Scientist: The target is a SinR family protein from Clostridium: MSIYLITYHLREDNENCGCGNDEHHHHNDANLIRKIKSLGAWAHFMPSSFLIHTSMNINELLKDLKSIVSEKDLIFVSKIDSKTSASLTPEVLDWIEKKENN

The starting design is an 86-residue minibinder: SKEAEEILDRLTSTFYSKGLPFLRIGDPEKGVSIIYLYKDSVLNIDEELAKMFKKLIKAGALKVLFGKDGITEKEKEEFWKKVESQ

The two are predicted to dock like this:
């Protein structure tokens, strides 16, 4: 099993919206987040960034994520470990160490 | 539950929009999320957030832990007092 960092920036489509009472914040990340959370144990540690622990290889993972987003969206995926990662949040590193020793 | 997951997502969005630190951990094989709260987040819990925490904890959907950033036992007690008073 591997630990991956998934970070993304989903582009909002600013269609001409005359909605007076509702700000159209087209945060279409709900489908992507739901997909990420289905792939294995996960940590949501920054607004648009997840860690996941999965048996998928990076090509399978990217293919699944690509099926959810559009070509204008940005996604970066990297295999990580505790020896080459640092954080100001110790609990994130603890999670990585715990999962990599499984 | 679907309702608990929607509340968890709204809670997560609220923390990020306010710039409050936290970490959320989950597993599709388990029905509970873990949230680590940090000092700035604990000190800035308002009534609406406290209601969400109480509802999620009562439903068994959320476990709260505290980060290693100098949160005192008194600050943890005040957090729980706010949540329990809802």
């Amino acid at each position: 099993m591997s630990i991956y960092l998934i970070t993304y920036h989903l582009r909002e489509d600013n269609e001409n919206c005359g909605c007076g009472n509702d700000e159209h914040h087209h945060h279409n990340d709900a489908n992507l987040i739901r997909k990420i959370k289905s792939l294995g144990a996960w940590a949501h540690f920054m607004p648009s960034s997840f860690l996941i622990h999965t048996s998928m290889n990076i090509n399978e993972l990217l293919k699944d994520l690509k099926s959810i987003v559009s070509e204008k969206d940005l996604i970066f995926v990297s295999k990580i470990d505790s020896k080459t990662s640092a954080s100001l949040t110790p609990e994130v590193l603890d999670w990585i160490e715990k999962k990599e020793n499984n | 539950s679907k309702e608990a997951e929607e509340i968890l997502d709204r809670l997560t969005s609220t923390f990020y929009s306010k710039g409050l630190p936290f970490l959320r951990i989950g597993d599709p094989e388990k029905g509970v999320s873990i949230i680590y709260l940090y000092k700035d987040s604990v000190l800035n819990i308002d009534e609406e957030l406290a209601k969400m925490f109480k509802k999620l904890i009562k439903a068994g959907a959320l476990k709260v832990l505290f980060g290693k950033d100098g949160i005192t036992e008194k600050e943890k007690e005040e957090f729980w007092k706010k949540v329990e008073s809802q």

How does it sit?

Colleague: All structures and binding effects here are computed, with no experimental measurement behind them. The binder's first strand pairs with a target strand, Arg24 and Gly26 making backbone hydrogen bonds to target His44 and Trp42. Binder Leu23 and Ile25 meet largely hydrophobic surface, while Pro28 rests against target Ser38 and Gly40. From the binder's first helix, Tyr16 lies against target His44, Met46 and Pro47, and Glu5 and Asp9 form salt bridges with target Lys37. Binder Tyr36, Tyr38 and Lys68 gather around target Glu91.

Scientist: Take that as the template, replacing it whenever a mutant does better. Is the binder swap Pro28Tyr beneficial?

Colleague: No, it is predicted to be highly detrimental. Tyrosine still touches target Gly40 but trades Ser38 for Leu39. Proline's compact, rigid ring may shape this binder loop in a way a bulky aromatic cannot.

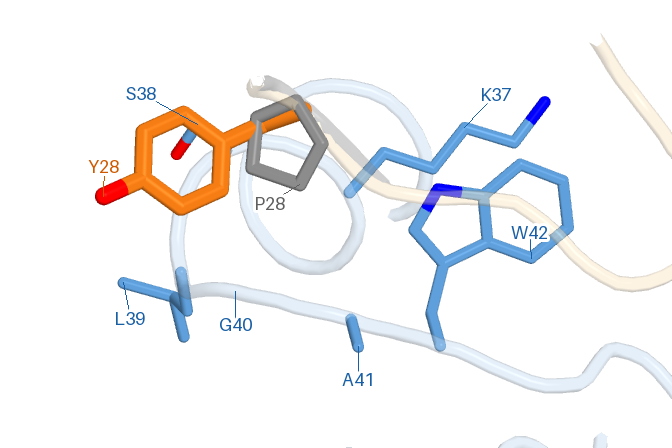
Pro28Tyr, with the old side chain gray, the new one orange, and target residues including Ser38, Leu39 and Gly40 blue. In every panel, a dashed line is a polar contact in that particular model; the text counts only contacts that most of the models share.

Scientist: After Arg24Asp, does the binder bind more or less avidly?

Colleague: Apparently neither; predicted binding looks unchanged. Arginine puts a positive charge near target Lys37, and aspartate turns that repulsion into a salt bridge. However, its packing shifts from target Trp42 to His44, and binder Glu5 loses its own bridge to that lysine. The gains and losses may cancel.

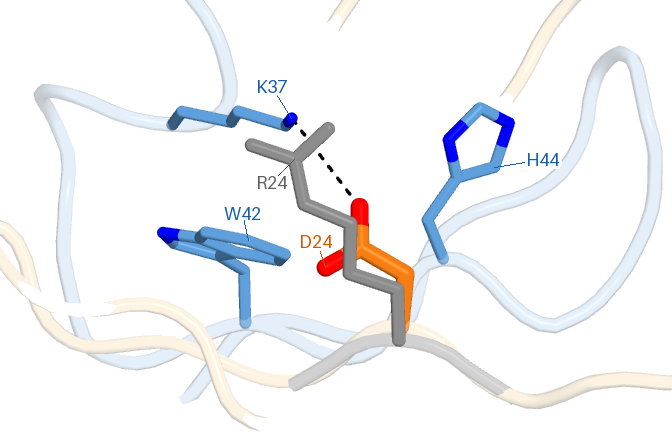
Arg24Asp beside target Lys37, Trp42 and His44.

Scientist: Does the Arg24Phe mutant gain or lose affinity?

Colleague: It gains predicted affinity and becomes the template. Phenylalanine removes the like charge near target Lys37 while keeping the contact with Trp42 and the backbone bond to His44. Binder Glu5 again loses its bridge. The likely advantage over aspartate is relieving the repulsion while still covering the tryptophan.

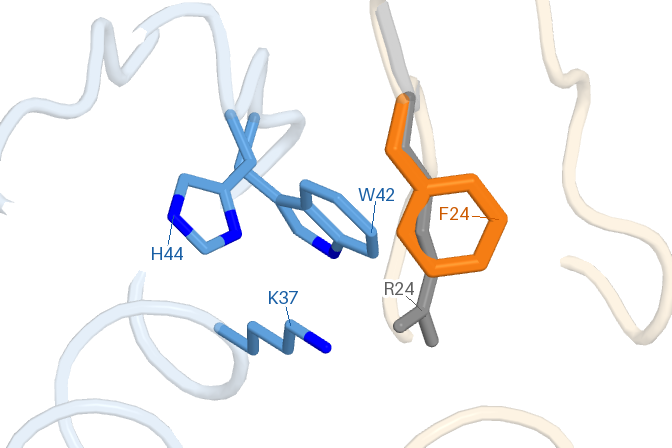
Arg24Phe with target Lys37, Trp42 and His44.

Scientist: Does Pro28Leu leave binding intact?

Colleague: No, it severely impairs modelled binding. Leucine reaches target Ser38 but loses Gly40. Two different replacements each give up one of proline's contacts, which suggests the loop depends on its shape or backbone restraint.

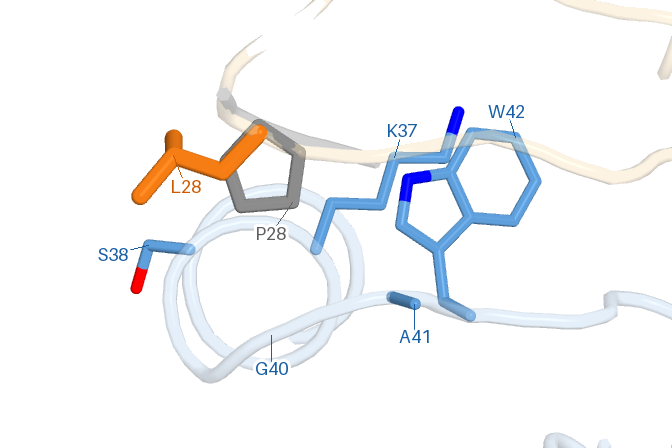
Pro28Leu near target Ser38, Gly40 and Trp42.

Scientist: Can Tyr16Phe be regarded as beneficial?

Colleague: No, it is predicted to be inconsequential. In this template the tyrosine hydrogen-bonds to target His44. Phenylalanine loses that bond but still lies against target His44, Met46 and Pro47, so the ring seems to matter more than the hydroxyl.

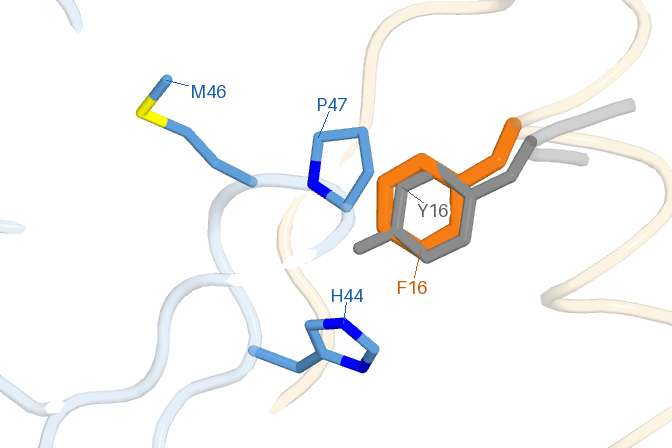
Tyr16Phe against target His44, Met46 and Pro47.

Scientist: Is binding more or less avid after Phe22Val?

Colleague: More avid, by prediction, and this mutant becomes the template. Phenylalanine, in the binder's first strand, has no stable target contact, and valine only grazes target Phe45. Elsewhere, binder Tyr16 gains a hydrogen bond to the backbone of target His44. Valine's branching near the backbone suits strands, so the benefit may come indirectly, from a better-seated strand.

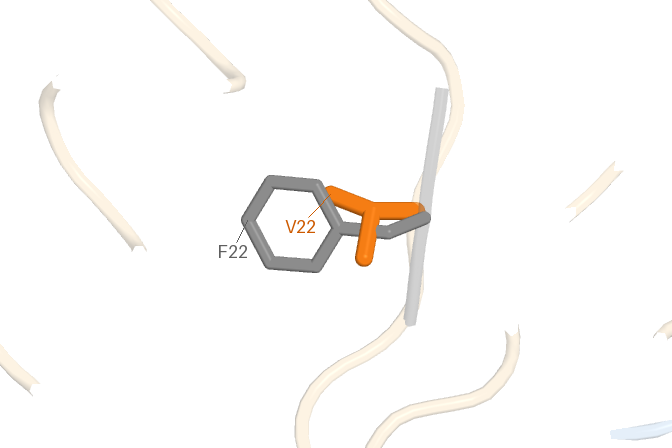
Phe22Val, with no target residue near enough to draw.

Scientist: Does Ser85Asn gain or lose affinity against the template?

Colleague: Neither; computed affinity is conserved. The position lies in the binder's fourth helix, where neither polar side chain holds a contact with the target.

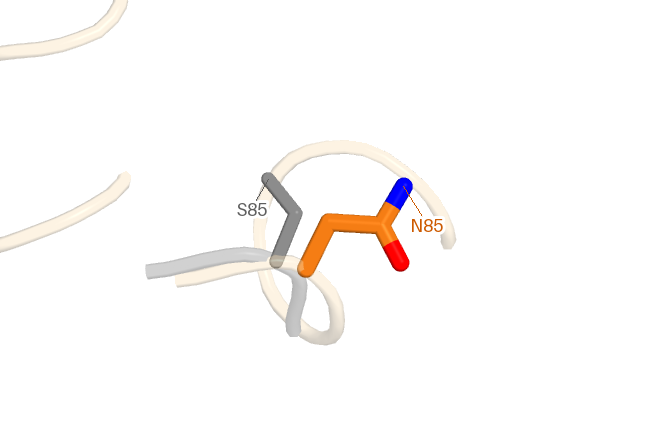
Ser85Asn, with no target residue in drawing range.

Scientist: Does Phe24Val leave binding intact?

Colleague: Yes, and it improves predicted binding, so the template now carries Val22 and Val24. Like phenylalanine, valine touches target Trp42 and keeps the backbone bond to His44. Binder Tyr16 also gains a hydrogen bond to the backbone of target Met46. The unchanged local contacts don't explain the gain, but valine may steady the paired strand while supplying enough nonpolar surface.

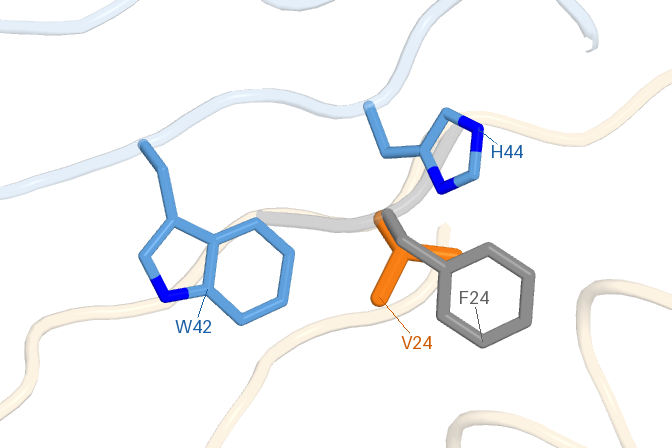
Phe24Val alongside target Trp42 and His44.

Scientist: Is Ile25Phe beneficial for engaging the target?

Colleague: No, its predicted effect is negligible. Isoleucine on this strand leans against target Trp95, and phenylalanine keeps that contact while adding Ala43. The larger hydrophobic group appears to fit without offering an advantage.

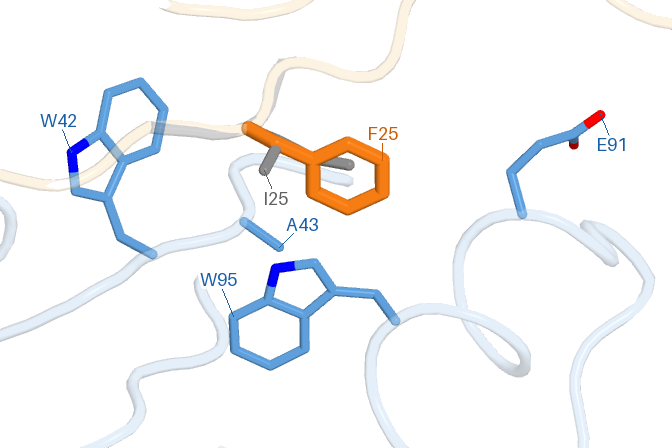
Ile25Phe near target Ala43 and Trp95.

Scientist: After Tyr36His, does the binder hold on more or less avidly?

Colleague: Neither, as modelled. Both rings reach from the binder's second strand to rest against target Glu91. Binder Lys68 gains a salt bridge with target Asp94, to no evident benefit.

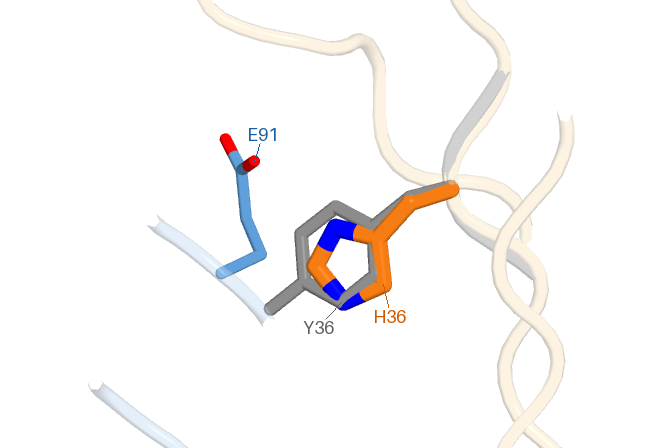
Tyr36His beside target Glu91.

Scientist: Does the Ile25Val mutant gain or lose affinity?

Colleague: Neither; expected affinity holds. Valine retains target Trp95 and picks up Ala43, while binder Lys68 gains a backbone hydrogen bond with target Glu91. Binder position 25 thus seems to accept hydrophobic side chains both smaller and larger than isoleucine.

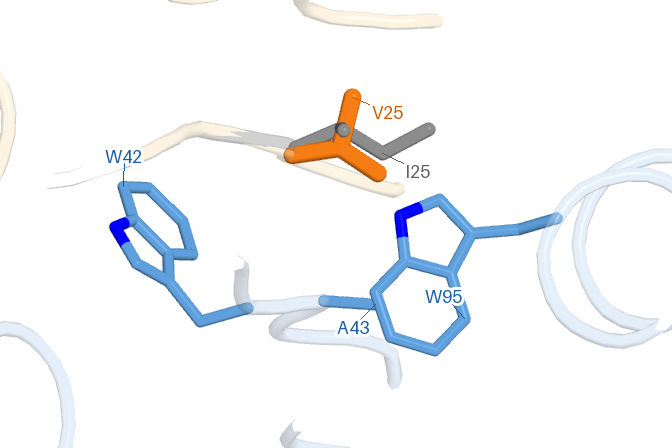
Ile25Val with target Trp42, Ala43 and Trp95.

Scientist: Does Asp27Glu leave binding intact?

Colleague: Yes, essentially untouched in the prediction. Both acids contact target Ala41, and the longer glutamate also forms a salt bridge with target Lys99. A charge pair on a loop may earn little because water competes for both partners.

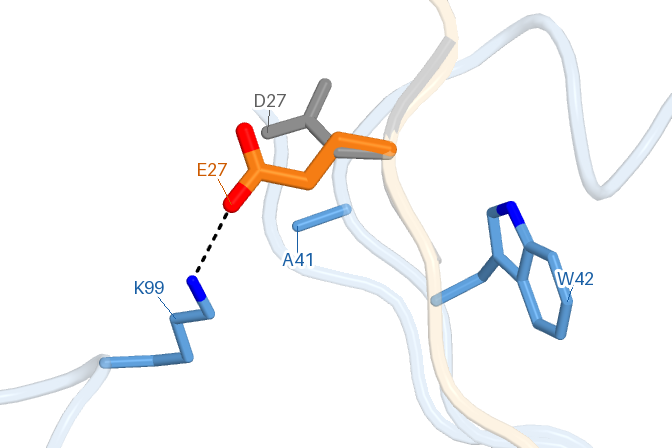
Asp27Glu near target Ala41, Trp42 and Lys99.

Scientist: Can Leu23Val be counted as beneficial?

Colleague: No, it is computed to make little difference. The shorter side chain loses target Glu91 but stays against Phe45 and Val92. Meanwhile binder Lys68 gains a backbone hydrogen bond with target Glu91 and a salt bridge with Asp94. The retained hydrophobic contacts may suffice, or those gains may compensate.

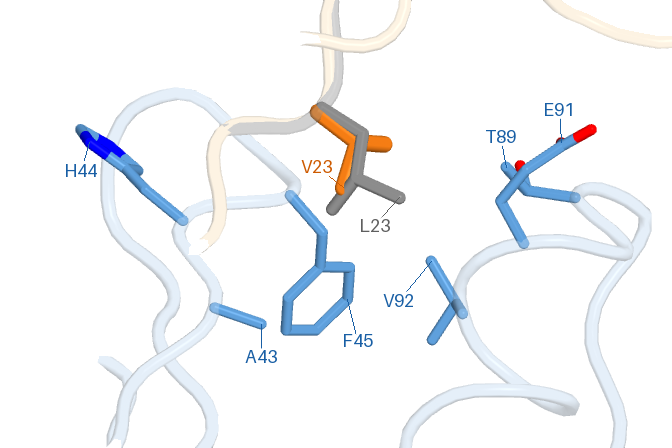
Leu23Val among target Phe45, Glu91 and Val92.

Scientist: Is binding more or less avid with Tyr16Trp?

Colleague: Predicted binding looks unchanged. Tryptophan keeps tyrosine's packing partners and adds target Phe45, but gives up the hydrogen bonds to the backbone of target His44 and Met46. Binder Thr12 also loses contact with that histidine. The broader ring may just offset these losses.

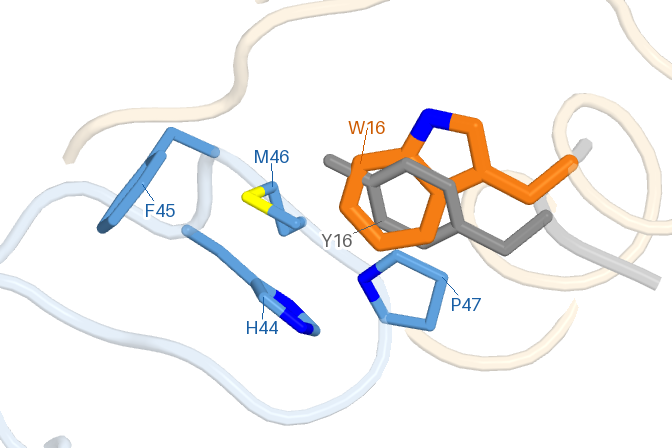
Tyr16Trp against target His44, Phe45, Met46 and Pro47.

Scientist: Does Asp9Ala gain or lose affinity?

Colleague: Neither; modelled affinity is conserved. Alanine removes the salt bridge from the binder's first helix to target Lys37 and makes no lasting contact of its own. That bridge therefore appears dispensable.

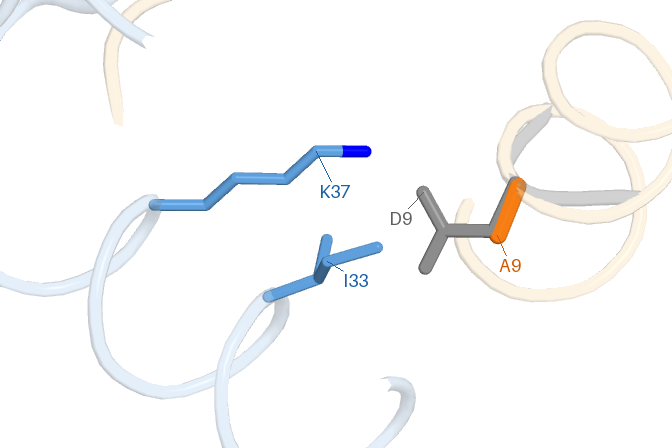
Asp9Ala near target Ile33 and Lys37.

Scientist: Is binding intact after Ser33Glu?

Colleague: Yes, it is predicted to stay much the same. Serine in the binder's second strand only brushes target Trp42, whereas the longer glutamate lies against it. Binder Lys68 also gains a backbone hydrogen bond with target Glu91, but these additions seem to count for little.

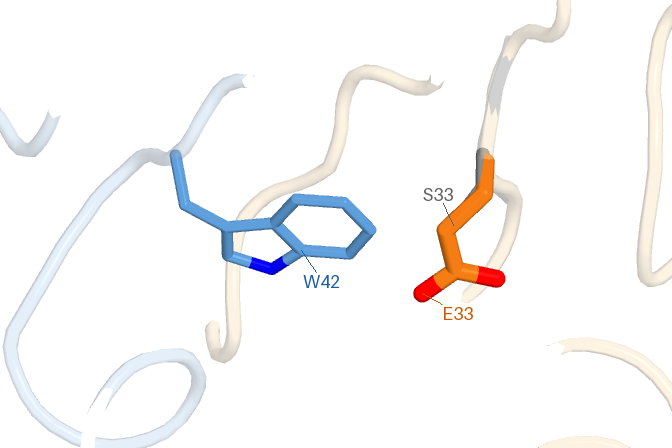
Ser33Glu beside target Trp42.

Scientist: Is Leu49Ile beneficial?

Colleague: No, it is expected to be inconsequential. It exchanges similar hydrophobic residues in the binder's third helix, and neither one steadily engages the target.

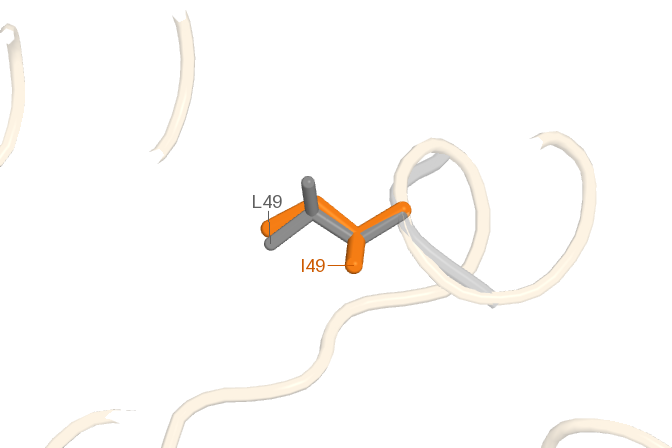
Leu49Ile, with no target residue close enough to show.

Scientist: On the present template, does Tyr16Phe make binding more or less avid?

Colleague: Apparently neither, according to the prediction. The hydrogen bonds to the backbone of target His44 and Met46 disappear, but the ring still contacts both residues and Pro47, and adds Phe45. Aromatic packing again looks like this position's main contribution.

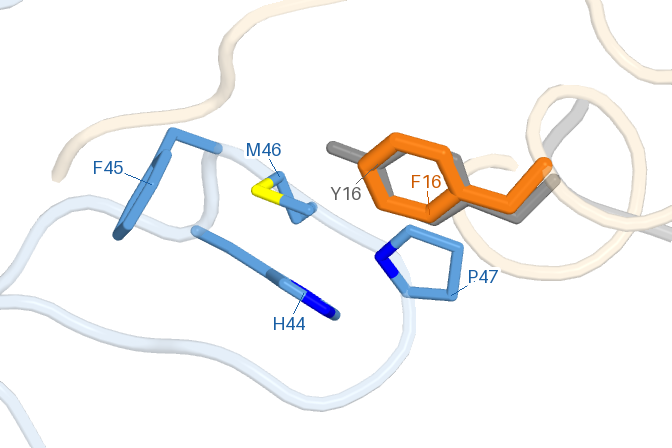
Tyr16Phe with target His44, Phe45, Met46 and Pro47.

Scientist: Does the Asp9Glu mutant gain or lose affinity?

Colleague: Neither; predicted affinity stays level. Glutamate moves the salt bridge from target Lys37 to Arg34 and also rests against that arginine. Since alanine is tolerated here too, neither pairing seems important.

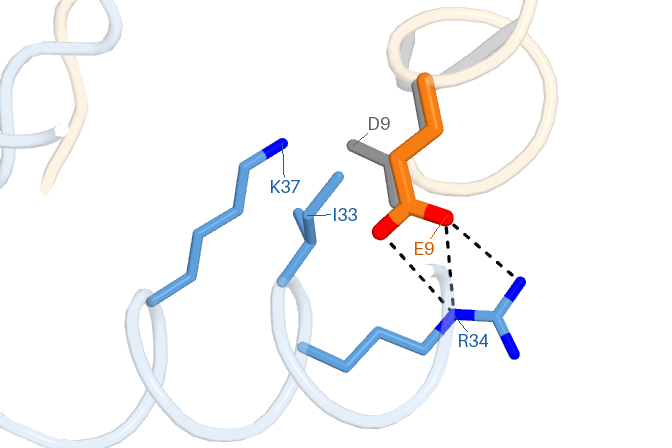
Asp9Glu near target Ile33, Arg34 and Lys37.

Scientist: Which design comes out best overall?

Colleague: The template carrying Phe22Val and Arg24Val, the latter reached by way of phenylalanine. It is predicted to bind far better than the start, and its interface is modelled with confidence. Its sequence is: SKEAEEILDRLTSTFYSKGLPVLVIGDPEKGVSIIYLYKDSVLNIDEELAKMFKKLIKAGALKVLFGKDGITEKEKEEFWKKVESQ

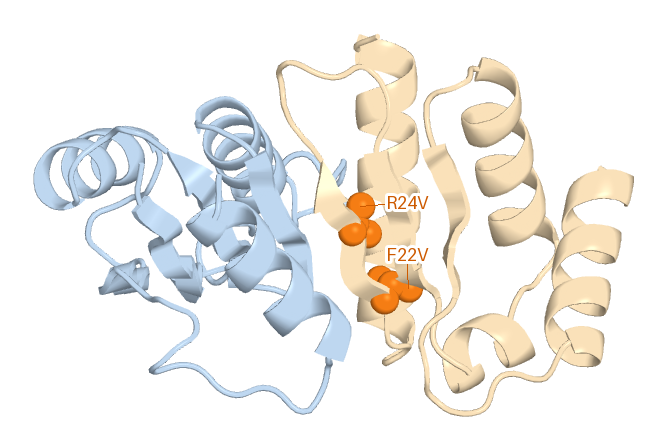
The whole final complex, with the target pale blue, the binder pale orange, and the changed side chains Val22 and Val24 as orange spheres.

Scientist: So what does this target want from a binder?

Colleague: The predictions favor a strand paired with the target's, through backbone bonds from binder positions 24 and 26 to target His44 and Trp42. Position 24 does best with a nonpolar side chain against that tryptophan, valine ahead of phenylalanine. Valine is also preferred to phenylalanine at binder position 22, and the following loop favors proline at 28.

Around that strand, the models support an aromatic ring at binder position 16 against target His44, Met46 and Pro47. Hydrophobic residues at binder positions 23 and 25 meet target Phe45, Val92 and Trp95, with some freedom in size. Binder Tyr36 and Tyr38 cover target Glu91, though histidine serves equally at 36 and no swap tests 38.

The predictions argue against replacing binder Pro28 with a bulky residue, or keeping arginine at 24 beside target Lys37. Adding or moving salt bridges at the edges brings no computed gain.